A surface crowded with carboxylates poses a problem of solvation: a binder must compensate for the water it displaces from each charge while also fitting the nonpolar groups in between. This site, on a DUF222 domain-containing protein from Nocardia, interspersed aspartates and glutamates with leucine, phenylalanine, histidine and arginine.

Target sequence: MSDLDRIADRFAVGELFPEDLPMAAAEALTHGHDSPALVELACLHRTDTRDAPTLFRIAIAELGLVENSEAAWSAREVDVRRRRVGWAATSLLTDDGVVPEHLSRIASDLDHLALTPAVGSPELADLAADFDGLCWHLDDDSVDQASLRHDTRTKCRMLLAGPLWNRPVAATPAPTRRRWWQALRRSSSAS

Starting minibinder, 65 residues: SLEEVVEEIMEIFSEFSSDEKAFGRLKRLLKDKVDFLEKSKGTEEKLIEALIKFGKEKMKKILAQ

All structures and binding effects described here came from computation, not experiment. A script chose the mutations and applied each set to the incumbent, the best design up to that point. The starting binder met the target through its second and third helices, the loop between them and its final residue.

## Design 1: R25E+R28G

Both mutations replaced arginines on binder helix 2. R25 had formed a salt bridge with target D111, packed against L115 and hydrogen-bonded to the backbone of A125, while R28 had paired with target D111 and D132. The design ranked far worse and could not be placed confidently on the target. Losing two cations and adding a carboxylate probably spoiled the match with this acidic patch.

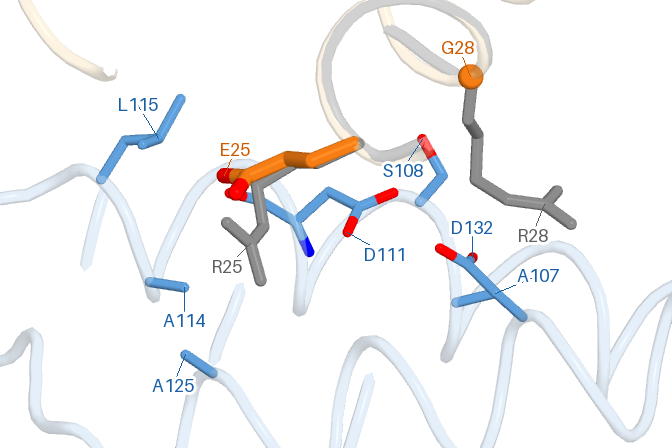
R25E+R28G laid onto the earlier pose near target D111, A125 and D132, with old side chains gray, new ones orange and target residues blue. These views use one predicted model apiece and draw its polar contacts as dashes; the text goes by what most predictions agree on, which may be fewer bonds.

## Design 2: R25D+K58R

Here aspartate replaced R25, the partner of target D111, and arginine replaced K58, which had grazed target H112 and L115 from helix 3. Predicted affinity decreased sharply, and no reliable binding mode emerged. Repulsion from target D111 seemed a likelier cause than the conservative exchange at 58, although the two were not separated.

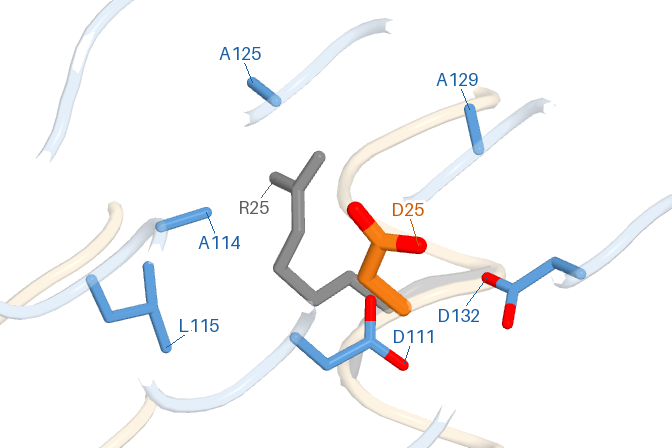
R25D laid onto the earlier pose beside target D111, L115 and A125.

## Design 3: K61R+Q65F

Near the end of binder helix 3, K61 had only brushed target L115, while the terminal Q65 had hydrogen-bonded to the backbone of target A114. The mutations were predicted to be severely damaging. Their contacts remained uncertain, but a phenylalanine side chain cannot donate a hydrogen bond as glutamine can, so a polar attachment may have been lost.

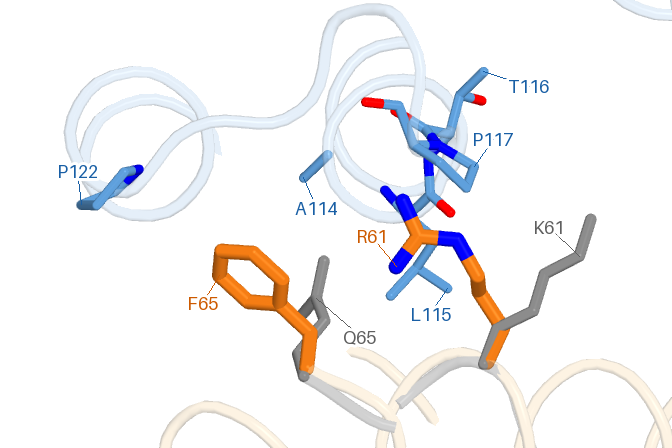
K61R+Q65F superimposed on the earlier pose, with target A114, L115 and P117.

## Design 4: L29R+K46Y

L29 on binder helix 2 had rested against target D111 and H112, and K46 on helix 3 had just reached target T47 and T49. This design came out far behind in the prediction, without a dependable pose. Despite the nearby acid, a long, charged arginine may have suited the leucine's space poorly, though the tyrosine could also have contributed.

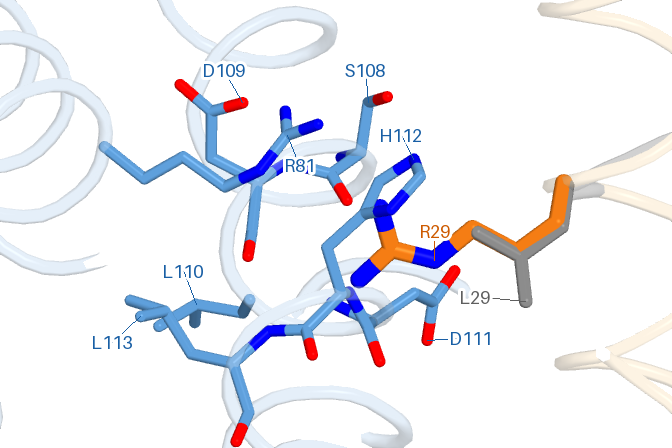
L29R laid onto the earlier pose among target S108, D111 and H112.

## Design 5: K21N+I62M

K21 on binder helix 2 had paired with target D126 and touched A129, while I62 on helix 3 had packed against target L115. Replacing them was predicted to impair binding greatly, so the starting design remained the incumbent. No trustworthy complex was obtained. Asparagine, being neutral, could not have kept the salt bridge, which plausibly accounted for part of the loss.

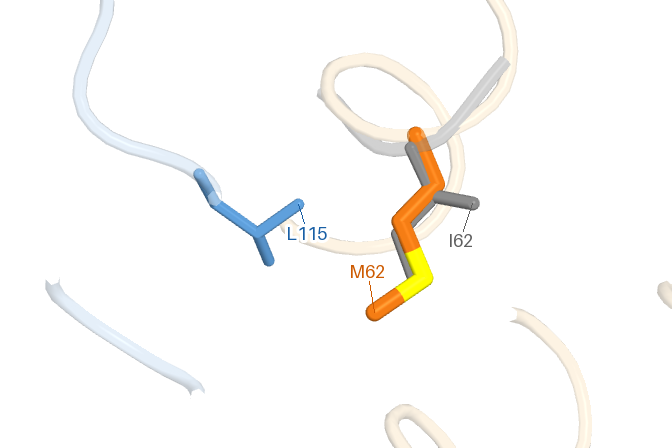
I62M superimposed on the earlier pose next to target L115.

## Design 6: G24R+K60E

G24 on binder helix 2 had scarcely met target D132, and K60 on helix 3 had made no lasting target contact. The pair was predicted to improve binding, and this design became the incumbent. R24 formed a salt bridge with target D132, whereas E60 stayed out of the interface. The added ion pair offered the simplest explanation, although an indirect effect of E60 was not excluded.

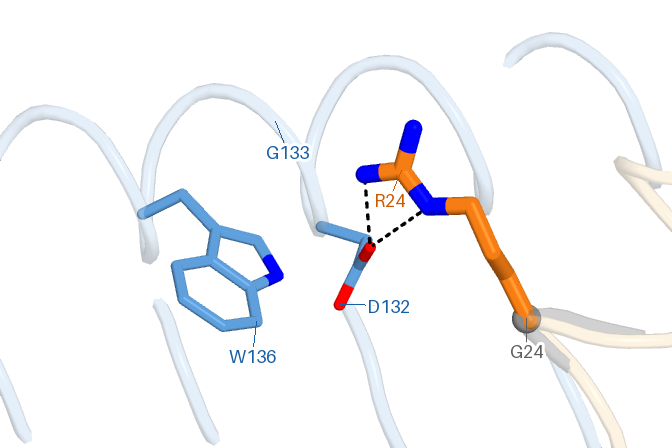
G24R with target D132, G133 and W136.

## Design 7: K39V+G42K

K39 on binder helix 2 had lain against target F17, and G42 in the following loop had made glancing contact with target E19. The design ranked far worse than the new incumbent, and its placement was uncertain. Lysine's methylene chain can cover an aromatic ring; valine, shorter and less favorable in a helix, may have failed to do so.

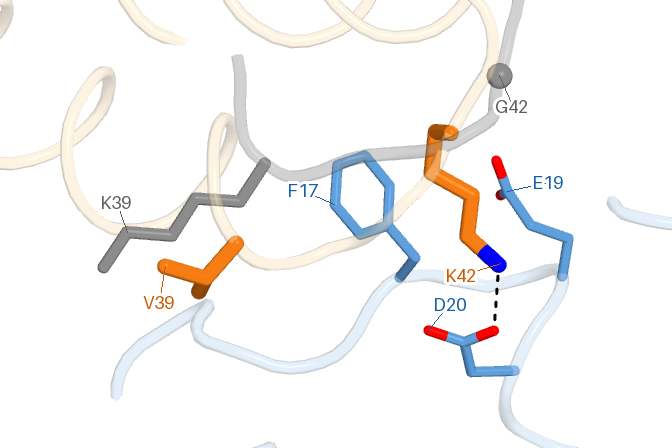
K39V+G42K near target F17, E19 and D20.

## Design 8: R28M+K39R

In the incumbent, R28 had packed against target A107 and formed a salt bridge with D132, while K39 had touched target F17. Predicted affinity decreased steeply, leaving no credible pose to inspect. Methionine retained a long side chain but no charge, suggesting, as in design 1, that position 28 needed its cation. Neither design changed that position alone.

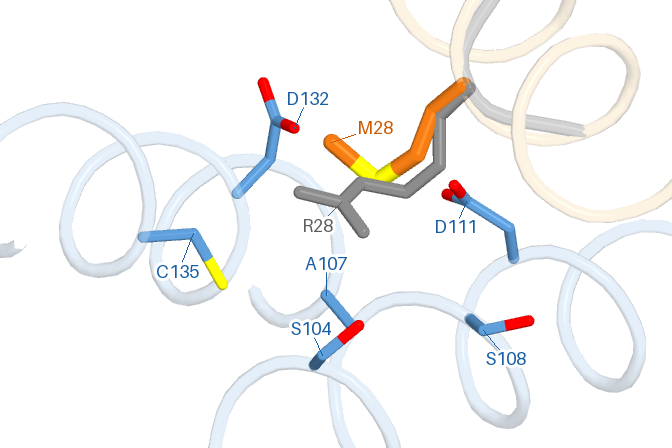
R28M laid onto the earlier pose beside target A107, D111 and D132.

## Design 9: A50D+I62F

Both mutations fell on binder helix 3, where A50 had no persistent target partner and I62 had leaned on target L115. They were predicted to be strongly damaging. F62 still contacted that leucine and D50 found no partner, but binder R25 lost its hydrogen bond to the target A125 backbone. The bulky ring may have shifted the binder, or the aspartate may have unsettled its helix.

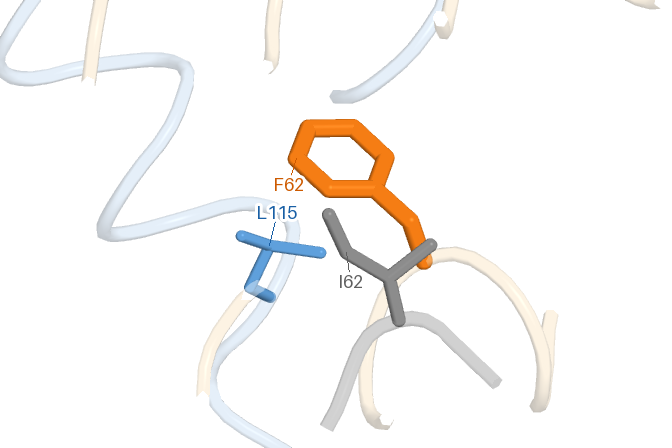
I62F beside target L115.

## Design 10: G42R+I62S

Arginine replaced the loop glycine that had skimmed target E19, and serine replaced the isoleucine against target L115. The design came out ahead in the prediction, and both mutations were carried forward.

R42 formed a salt bridge with target E19 and packed against P18 and T49, while the backbone of binder K41 gained a hydrogen bond to the same glutamate. S62 hardly reached target L115, but binder K58 now lay against it. Binder R25 added contact with target A114, and binder D32 lost its hydrogen bond to target S108. The better-attached loop probably outweighed these losses.

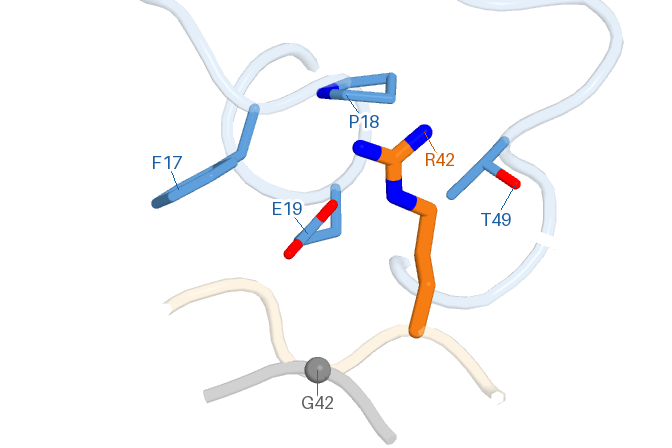
G42R with target F17, P18, E19 and T49.

## Design 11: F16L+K46E

F16 on binder helix 1 had no stable target contact, and K46 had only brushed target T47 and T49. Predicted affinity increased, making this design the incumbent. Binder L16 remained outside the interface, while E46 hydrogen-bonded to target T49. A carboxylate is a good acceptor for threonine, which may explain the gain, though F16L could have acted through the fold.

Contacts on helix 2 also shifted. Binder R28 traded packing against target A107 for D132, and binder R24 lost its salt bridge, which thus appeared dispensable here.

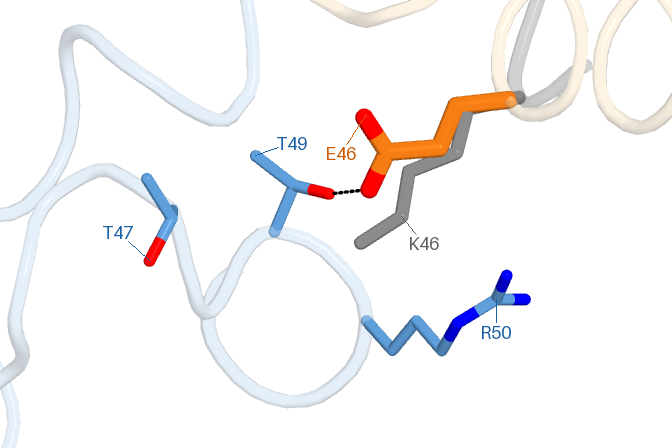
K46E near target T47, T49 and R50.

## Design 12: F36M+Q65K

F36 on binder helix 2 had spread across the target loop of G14, E15, L16 and F17, and Q65 had bonded to the target A114 backbone. The mutations were predicted to impair binding severely. M36 reached only target E15 and F17, and K65 held no steady contact. Reduced coverage of the loop and the missing hydrogen bond probably both mattered.

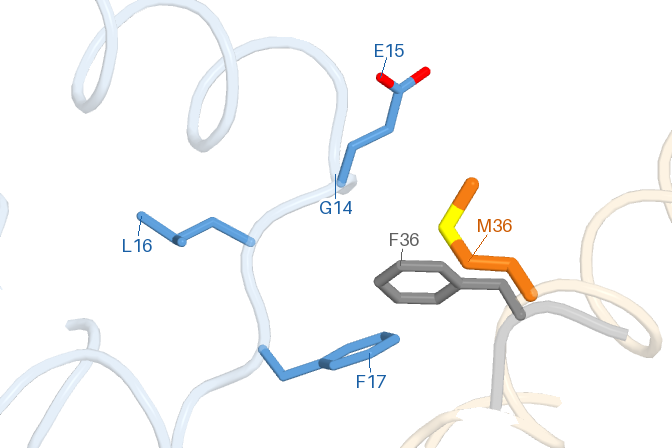
F36M against target G14, E15, L16 and F17.

## Design 13: K41Q+K58T

K41 in the binder loop had bonded through its backbone to target E19, with its positive charge close to that of target R46. K58 had packed against target L115. This design ranked worse. Q41 kept the backbone bond and added a hydrogen bond to target R46, but T58 was left with minimal contact with the leucine. Lost nonpolar packing may have cost more than the relief of repulsion returned.

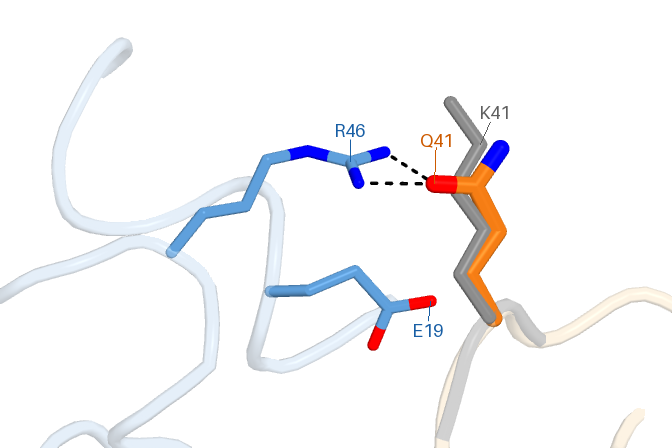
K41Q with target E19 and R46.

## Design 14: K41G+R42G

Two glycines replaced binder K41, which had sat near target R46, and R42, which had engaged target P18, E19 and T49. The design fell far behind in the prediction. The backbone bond from position 41 survived, but the arginine's salt bridge and packing disappeared, as did the bond between binder E46 and target T49. This supported a role for R42, although greater loop flexibility could also have been costly.

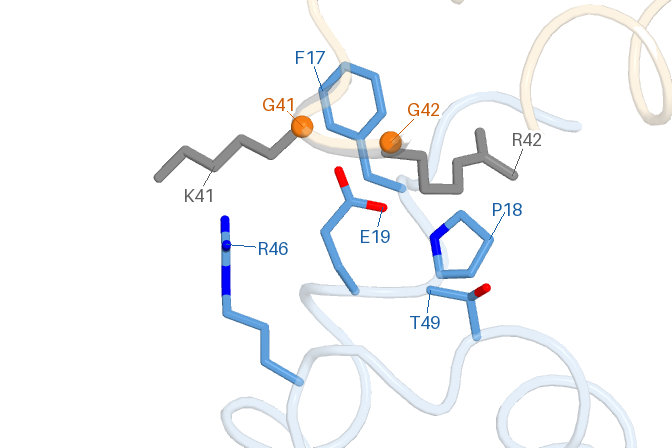
K41G+R42G near target P18, E19, R46 and T49.

## Design 15: F54V+Q65V

F54 on binder helix 3 had rested on target H112, and Q65 had held the backbone of target A114. With valine at both positions, predicted affinity decreased greatly. Neither valine maintained a target contact, and binder E46 and K58 lost their interactions with target T49 and L115. New contacts from binder L29, D32 and K33 did not compensate. Valine was probably too short to replace the ring, and it lacked glutamine's amide.

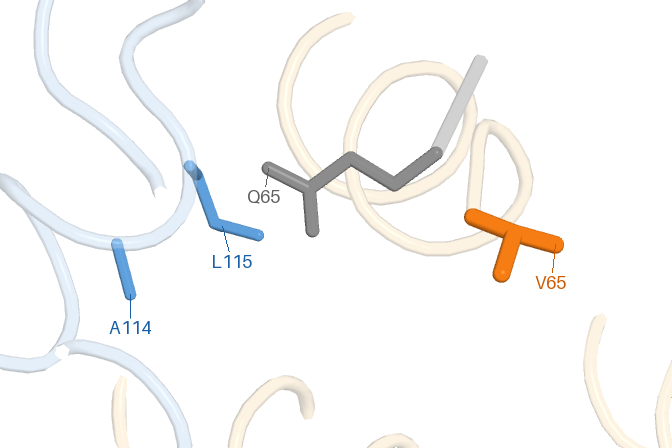
Q65V beside target A114 and L115.

## Design 16: R25E+E49L

Binder R25 had paired with target D111 and lain against A114, L115 and A125, while E49 on helix 3 had formed a salt bridge with target R50. The design ranked far worse and gave no convincing pose. Each mutation removed one partner of an ion pair, so both may have contributed, and an acid at 25 again accompanied a large predicted loss.

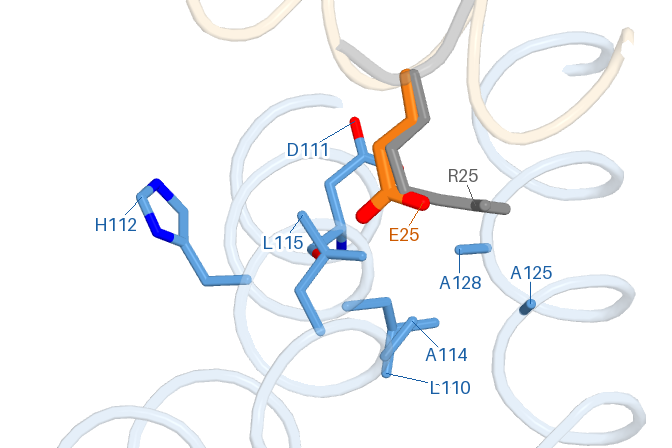
R25E laid onto the earlier pose among target D111, A114, L115 and A125.

## Design 17: F36M+Q65N

Methionine again replaced the ring covering target G14 through F17, this time with asparagine in place of the glutamine bonded to target A114. The design came out behind in the prediction, and the incumbent stood. M36 again touched only target E15 and F17, while N65 grazed target A114 and L115. The milder loss than in design 12 suggested that a shortened amide suited position 65 better than lysine did.

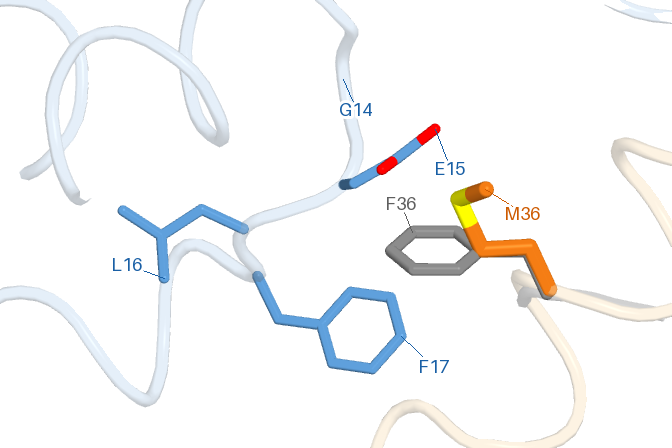
F36M with the target loop of G14, E15, L16 and F17.

## What the predictions favored

The best overall was design 11, which carried F16L+G24R+G42R+K46E+K60E+I62S. It ranked far better than the start and had a confidently predicted interface.

Final sequence: SLEEVVEEIMEIFSELSSDEKAFRRLKRLLKDKVDFLEKSKRTEEELIEALIKFGKEKMEKSLAQ

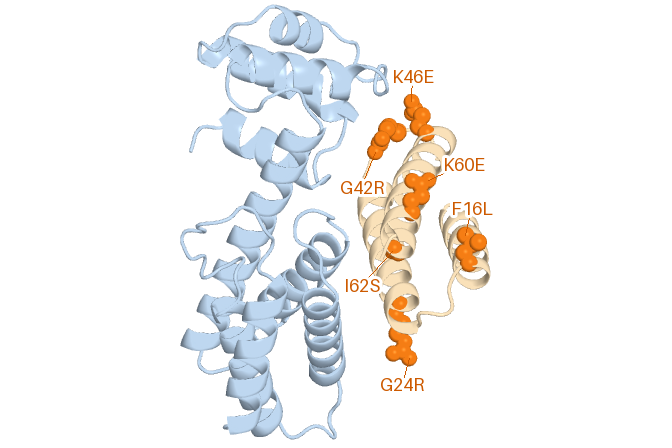
The final complex, with the target pale blue, the binder pale orange and side chains that differ from the start as orange spheres.

Because mutations came in pairs, preferences at single positions remained inferences. The predictions favored cations along binder helix 2: K21 for target D126, R25 for target D111, and R28 for target D111 and D132. In the binder loop, S40, the backbone of residue 41 and an arginine at 42 converged on target E19. Nearby the preferred charge reversed, with binder E46 and E49 meeting target T49 and R50.

For packing, the favored binder kept aromatic rings at 36, over the target loop from G14 to F17, and at 54, against target H112, which binder L29 also touched. Long side chains at 39, 58 and 61 covered target F17 and L115, and glutamine at 65 reached the target A114 backbone.

The changes to avoid were those found in designs that ranked worse: acids at 25 or 50, loss of charge at 21 or 28, arginine at 29, smaller side chains at 36, 39, 54 or 58, added bulk at 62, paired glycines at 41 and 42, and replacement of the terminal glutamine.